A phenylalanine in the C-terminal helix of the target, an isochorismatase family protein from Fusobacterium nucleatum subsp. polymorphum, sits in the nonpolar patch that this nanobody covers. Nothing here comes from an experiment: the structures and all effects on binding are a model's predictions.

Target sequence: MQHFSRDEKGLLFKEEDREFQNGFEPLRNEIVFQKNVNSAFIGTGLEKYLKDNSIDTLFIVGVSLPHCVSTTVRMASNLGFDITLIEDATISFEITDYFTGEKLSPEDVHRYNISALNEEFCKVINTEAFLNNY

Starting nanobody: QVQLAESGGGLVQAGGSLRLSCAASGRGATLIAQGWFRQAPGKERDFVAGIMLPIGRIYYADSVKGRFTITRDNYKNTLYLQMDSLKPEDTAVYYCKGPYQGERNLPLEGVWGQGTLVTVSS

A model of the two together, with the target as the first chain:
């Protein structure tokens, strides 16, 4: 049983560029929740499952950071869960800057979205810290 | 309960190669990640390389990038560390670590292997 959600749908699993999506494989014995929106909590039974099992701490990984991951982190925080986001186990993609029309690099997209989440909605760590402490 | 068993350590000359193995066994628990750490004499245990299993992403310490390669055999539940271009400063006991999630309502726990010694002679 996993303490994190996994996105079944959205930009990660349905995009034409399949290289990033093909980097994800479900763990053996992992519980899978299917969703049709950015939040893993809406229409999935995830909140009920976590509460029924007295799970109050979540480690979140996945794709994409600005969309499904951010939405799920923010909602989990508002629902009262303690969230740890493993930032280098998330993926951000290049996007177009709304104001300038220039491309924002995946690194910049990642940096700003992690910074907006950190301390307000979750604790942020990297994979090395996760392996060191768990 | 998960158990980790390392193998493949030994003595090698600088510039040489070794391949370490970490076999995971046990039932009723799911590994979340697997990684290699090393402890040189008189030093603290340092991260070498690891994999975050839900996403399959691999991570390396800066000191080993380009020289060490992680692979995993999911059927054997075994993590491999290919160490090329070995240097005397790579001399250490190498440990495998695997955070795992027990059955429902159990907290996240880490398990360590017993370690395998790598000695790189100059």
């Amino acid at each position: 049983m996993q303490h994190f959600s996994r996105d079944e749908k959205g930009l990660l699993f349905k995009e034409e560029d399949r290289e990033f999506q093909n980097g994800f494989e479900p763990l053996r014995n992992e519980i899978v929740f299917q969703k049709n929106v950015n939040s893993a909590f809406i229409g999935t039974g995830l909140e009920k499952y976590l509460k029924d099992n007295s799970i109050d701490t979540l480690f979140i990984v996945g794709v994409s950071l600005p969309h499904c991951v951010s939405t799920t982190v923010r909602m989990a925080s508002n629902l009262g869960f303690d969230i740890t986001l493993i930032e280098d186990a998330t993926i951000s993609f290049e996007i177009t800057d709304y104001f300038t029309g220039e491309k924002l690099s995946p690194e910049d997209v990642h940096r700003y979205n992690i910074s907006a989440l950190n301390e307000e909605f979750c604790k942020v760590i990297n994979t090395e810290a996760f392996l060191n402490n768990y | 309960q998960v158990q980790l068993a390392e193998s493949g350590g030994g003595l090698v000359q600088a510039g040489g190669s070794l391949r370490l193995s970490c076999a995971a066994s046990g039932r009723g628990a799911t590994l979340i990640a697997q990684g290699w750490f090393r402890q040189a004499p008189g030093k603290e245990r340092d991260f070498v390389a690891g994999i975050m299993l839900p996403i399959g992403r691999i991570y390396y310490a800066d000191s080993v990038k380009g020289r060490f390669t992680i692979t995993r055999d999911n059927y054997k539940n075994t993590l491999y560390l290919q160490m090329d271009s070995l240097k005397p400063e790579d001399t250490a006991v190498y440990y495998c670590k695997g955070p795992y999630q027990g059955e429902r309502n159990l907290p996240l726990e880490g398990v360590w292997g017993q370690g395998t010694l790598v000695t790189v002679s100059s």

That phenylalanine is F130. With target L131 and Y134, it offers a surface for binder I32 and A33 in CDR1, F37 and F47 in the framework, and P99 and L108 in CDR3. Binder K97 hydrogen-bonds to the backbone where the helix ends, while CDR2 reaches the target loop around D88. Numbering is sequential along each chain, and each mutant is made from and compared with the incumbent, the best design so far.

Y100W/E109L, in CDR3, is favored by the calculation and becomes the incumbent. Neither aromatic at position 100 holds a steady target contact, and L109 gives up the glutamate's faint touch on target Y134. The pose shifts, bringing binder I32 against target L12 and taking binder F47 off target L131. The benefit may lie in this reseating, but neither replacement can be credited alone.

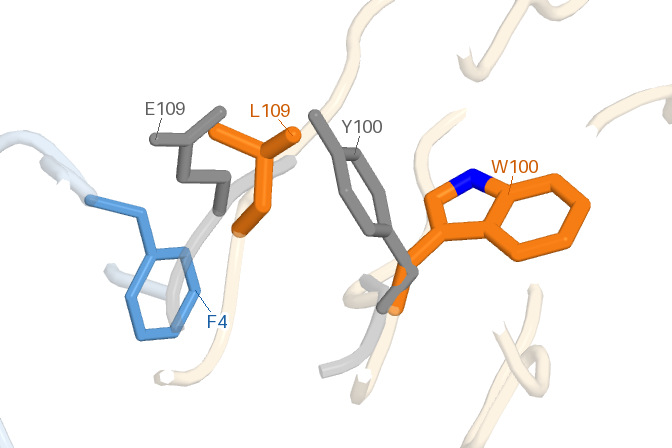
E109L and Y100W are shown with target F4, with old side chains in gray, new ones in orange and target residues in blue. Here and below, any dashes link polar atoms that lie close in one sampled model; the text follows the consensus of the predictions, so the two can differ.

G98N/R104A, also in CDR3, is disfavored. Binder G98 grazes target L131 and R104 grazes target Y49, whereas their replacements find no lasting partner. The pose moves again: binder W100 settles against target G10, L11 and F59, but binder P54 leaves target L27 and binder L108 leaves F130. The new packing apparently fails to repay the losses.

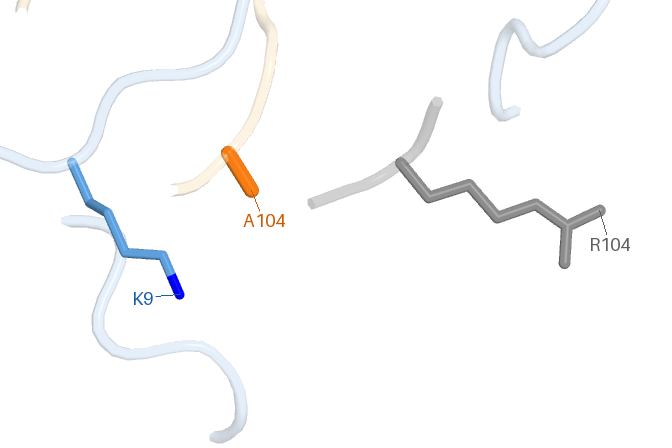
R104A is shown with target K9, the old binder laid onto the new pose.

With R57Q in CDR2, the calculation goes against the mutant. The arginine hydrogen-bonds to the backbone of target D88 and T90, while glutamine only skims the loop from D88 to I91. Glutamine can donate hydrogen bonds too, so it may simply lack the reach.

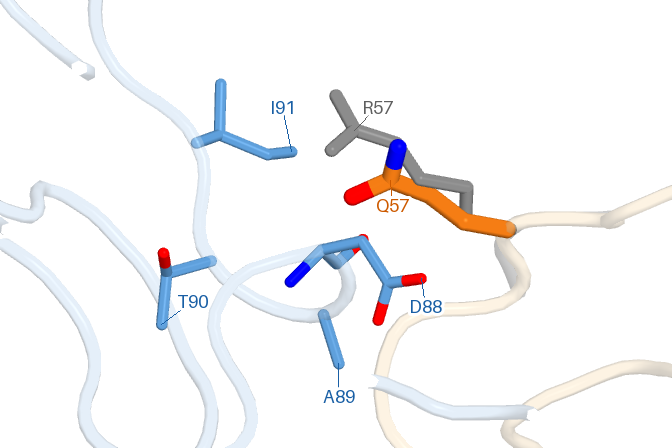
R57Q is shown with target D88, A89, T90 and I91.

I32R, in CDR1, is strongly disfavored. The isoleucine lies against target L12 and F130, and with arginine the model cannot place the binder reliably. There are no new contacts to read, though a long, charged side chain is a plausible misfit between nonpolar partners.

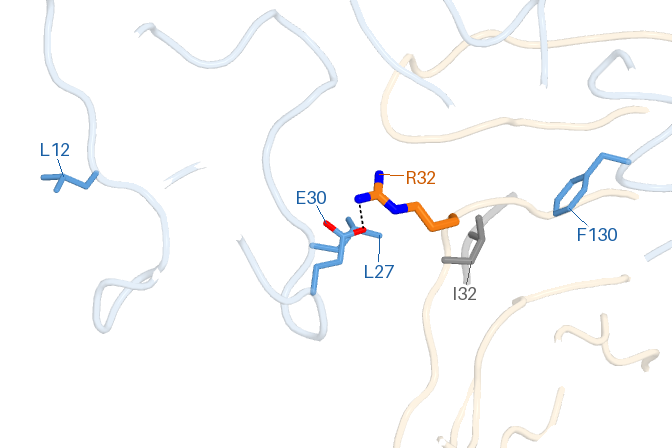
I32R is shown with target L12, L27, E30 and F130.

R57V returns to CDR2, and the calculation disfavors it by a wide margin. The hydrogen bonds to the backbone of target D88 and T90 give way to a glancing contact with D88. Valine is short and has no side-chain donor, which may explain why it costs more than glutamine.

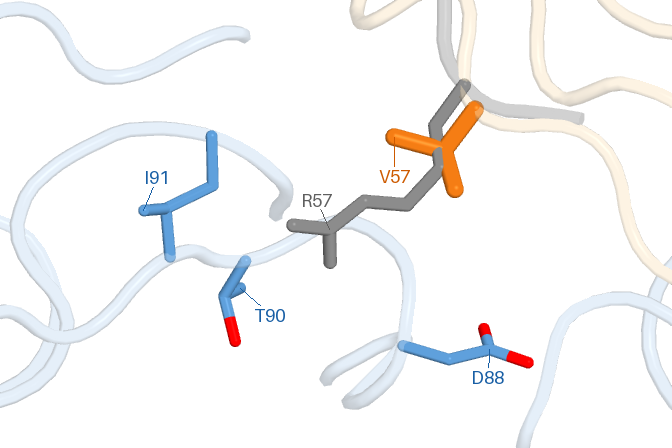
R57V is shown with target D88, T90 and I91.

I32T, in CDR1, is heavily disfavored. In place of the packing on target L12 and F130, no dependable pose emerges. Threonine keeps isoleucine's branching but is smaller and polar, so together with I32R it suggests that this spot needs nonpolar bulk.

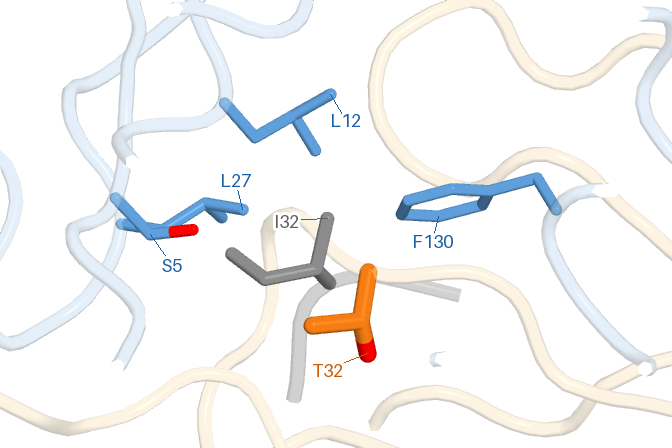
I32T is shown with target S5, L12, L27 and F130.

G35L/P54G, spanning CDR1 and CDR2, is strongly disfavored by the calculation. In the incumbent, G35 just brushes target L131, while P54 rests on target K14 and L27 and hydrogen-bonds to K14 through its backbone. The mutant has no trustworthy pose. Leucine might crowd a tight space, or glycine might loosen CDR2, but the two effects cannot be separated.

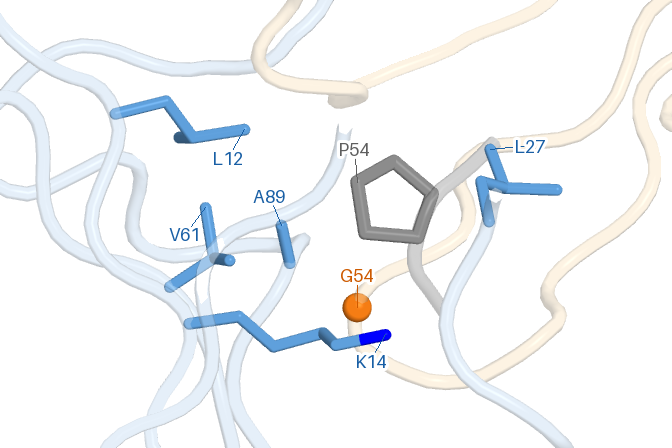
P54G is shown with target L12, K14, L27, V61 and A89.

For P54V alone, the calculation is essentially indifferent, and the incumbent stays. Valine keeps the backbone hydrogen bond to target K14 and the contact with L27, and leans on target L12 in place of K14. The proline ring thus seems dispensable when another compact nonpolar side chain takes over.

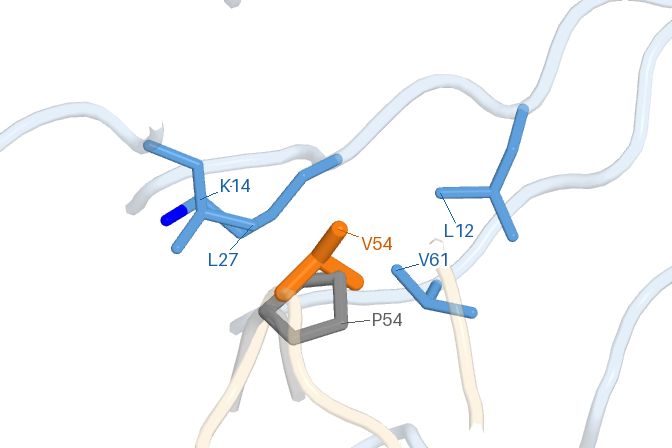
P54V is shown with target L12, K14, L27 and V61.

Q101W, in CDR3, comes out strongly disfavored. The glutamine lightly touches target G10, L11 and L12, and tryptophan packs against L11 and L12. That looks like a reasonable hydrophobic match, and the contacts do not explain the penalty.

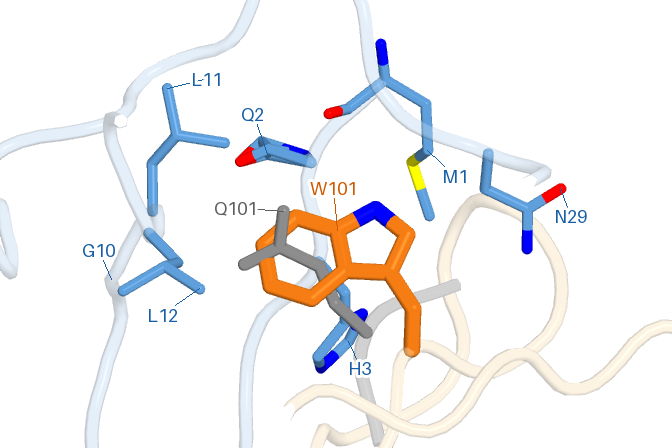
Q101W is shown with target M1, Q2, H3, G10, L11, L12 and N29.

L31F/E103S pairs replacements in CDR1 and CDR3 and is disfavored. Binder L31 is in marginal contact with target L27, as E103 is with target N29, and neither new residue engages the target steadily. Such small losses say little about the cause or about which replacement is responsible.

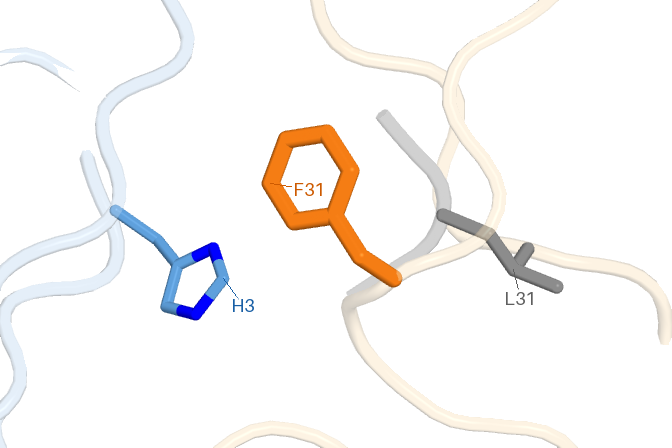
L31F is shown with target H3.

P107R, in CDR3, is favored by the calculation and is carried forward. Proline packs on target E8; arginine keeps that contact, extends it to K9 and forms a salt bridge with target D7. Nearby, binder Q101 gains a hydrogen bond to the backbone of target G10, and binder L106 meets target N53 and I55. A positive charge suits the acidic D7 and E8, and a better-seated loop probably contributes as well.

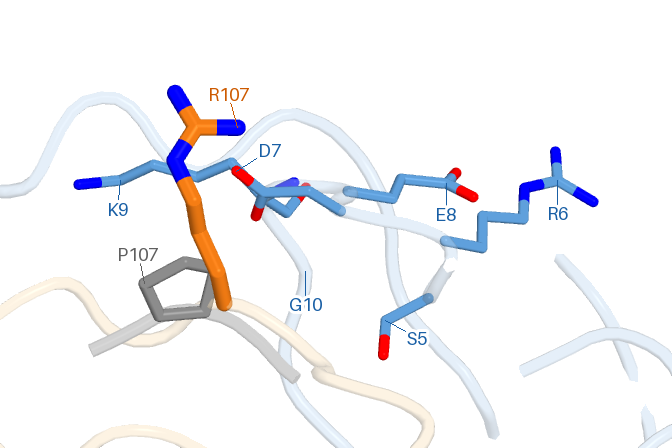
P107R is shown with target S5, R6, D7, E8, K9 and G10.

On this new incumbent, R57T in CDR2 is strongly disfavored. Where arginine bonds to the backbone of target D88 and T90, threonine leaves the model without a convincing pose. Its hydroxyl is presumably too close to the main chain to substitute, consistent with the need for reach suggested by glutamine and valine.

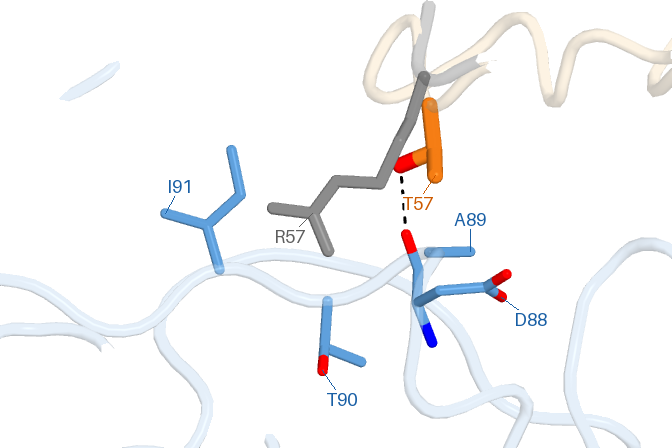
R57T is shown with target D88, A89, T90 and I91.

T30H/L108Y alters CDR1 and CDR3, and the calculation disfavors it. Histidine turns a slight touch on target N29 into packing. Binder L108 pairs backbone to backbone with target E8 and lies on F59 and F130; tyrosine retains F59 but otherwise moves to target G10, L11 and L12, hydrogen-bonding to the L12 backbone. Binder Q101 loses its hold on G10 and L11. The tyrosine may be displacing a useful neighbor, although it is not tested alone.

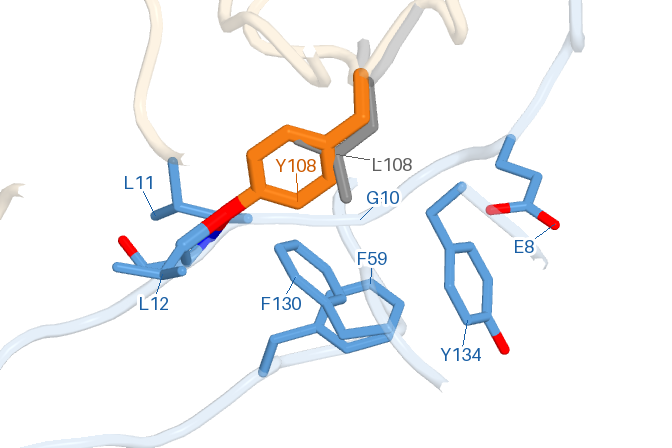
L108Y is shown with target E8, G10, L11, L12, F59, F130 and Y134.

The CDR2 mutant P54E/Y59R is disfavored. Glutamate keeps proline's contacts with target K14, adds a salt bridge to it and trades target L12 for L27, but sits near the like charge of target E30. Arginine forms salt bridges with target E87 and D88 and lies along N126 and T127, giving up tyrosine's hydrogen bonds to T127 and the D88 backbone. Binder R57 also loses its bond to D88. The lost hydrogen bonds and the repulsion may together outweigh the new charge pairs.

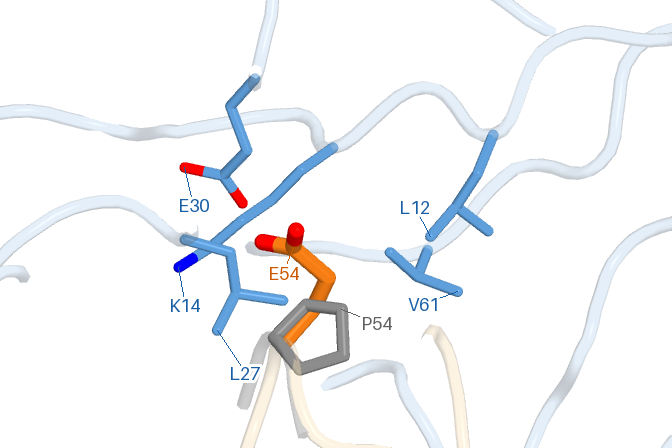
P54E is shown with target L12, K14, L27, E30 and V61.

P99I/R104E, in CDR3, is favored and takes over as the incumbent. Isoleucine covers target F130, L131 and Y134 just as proline does, and position 104 has no steady target contact before or after. Binder K97 exchanges a hydrogen bond to the backbone of target N132 for one to Y134, while binder G110 loses its backbone bond to Y134. A closer fit at 99 or the charge reversal at 104 could be responsible; the contacts do not settle it.

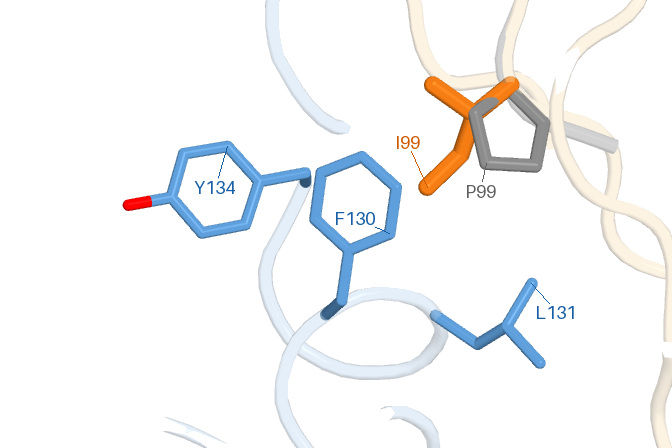
P99I is shown with target F130, L131 and Y134.

The best design overall carries P99I/Y100W/R104E/P107R/E109L. The calculation strongly favors it over the start and predicts its interface with confidence.

Final nanobody: QVQLAESGGGLVQAGGSLRLSCAASGRGATLIAQGWFRQAPGKERDFVAGIMLPIGRIYYADSVKGRFTITRDNYKNTLYLQMDSLKPEDTAVYYCKGIWQGEENLRLLGVWGQGTLVTVSS

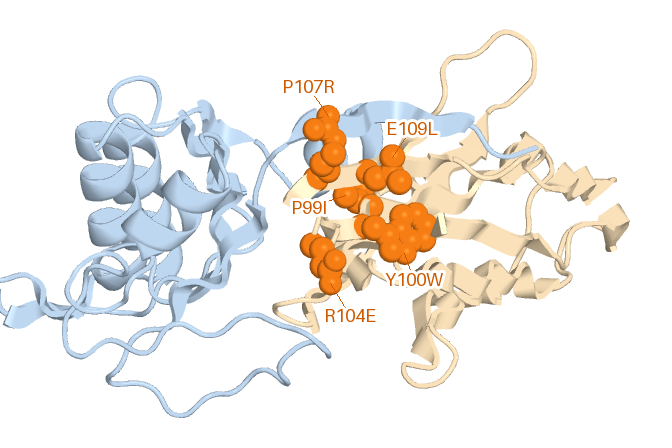
The whole final complex is shown with the target in pale blue, the binder in pale orange and the side chains that differ from the start as orange spheres.

The predictions favor a binder that lays nonpolar side chains over target F130, L131, Y134 and L12. Binder I32 is the clearest case, supported in the final model by A33, F37, M52 and I99. At the target's D88 to T90 loop, they favor long hydrogen-bond donors that reach the backbone: arginine at binder position 57 and probably tyrosine at 59. Binder position 54 suits a compact nonpolar residue, either proline or valine.

Along the target's N-terminal strands, the favored arrangement has binder R107 paired with target D7, and binder L106, L108, G110 and W112 bonded backbone to backbone with the target. Binder position 101 does better as glutamine than as tryptophan. The pairs W100 with L109 and I99 with E104 are worth keeping, though their individual contributions are unknown.

The predictions argue against polar or charged residues at binder position 32 and shorter side chains at 57. They also discourage adding aromatic bulk or salt bridges at the expense of existing hydrogen bonds to the target's backbone.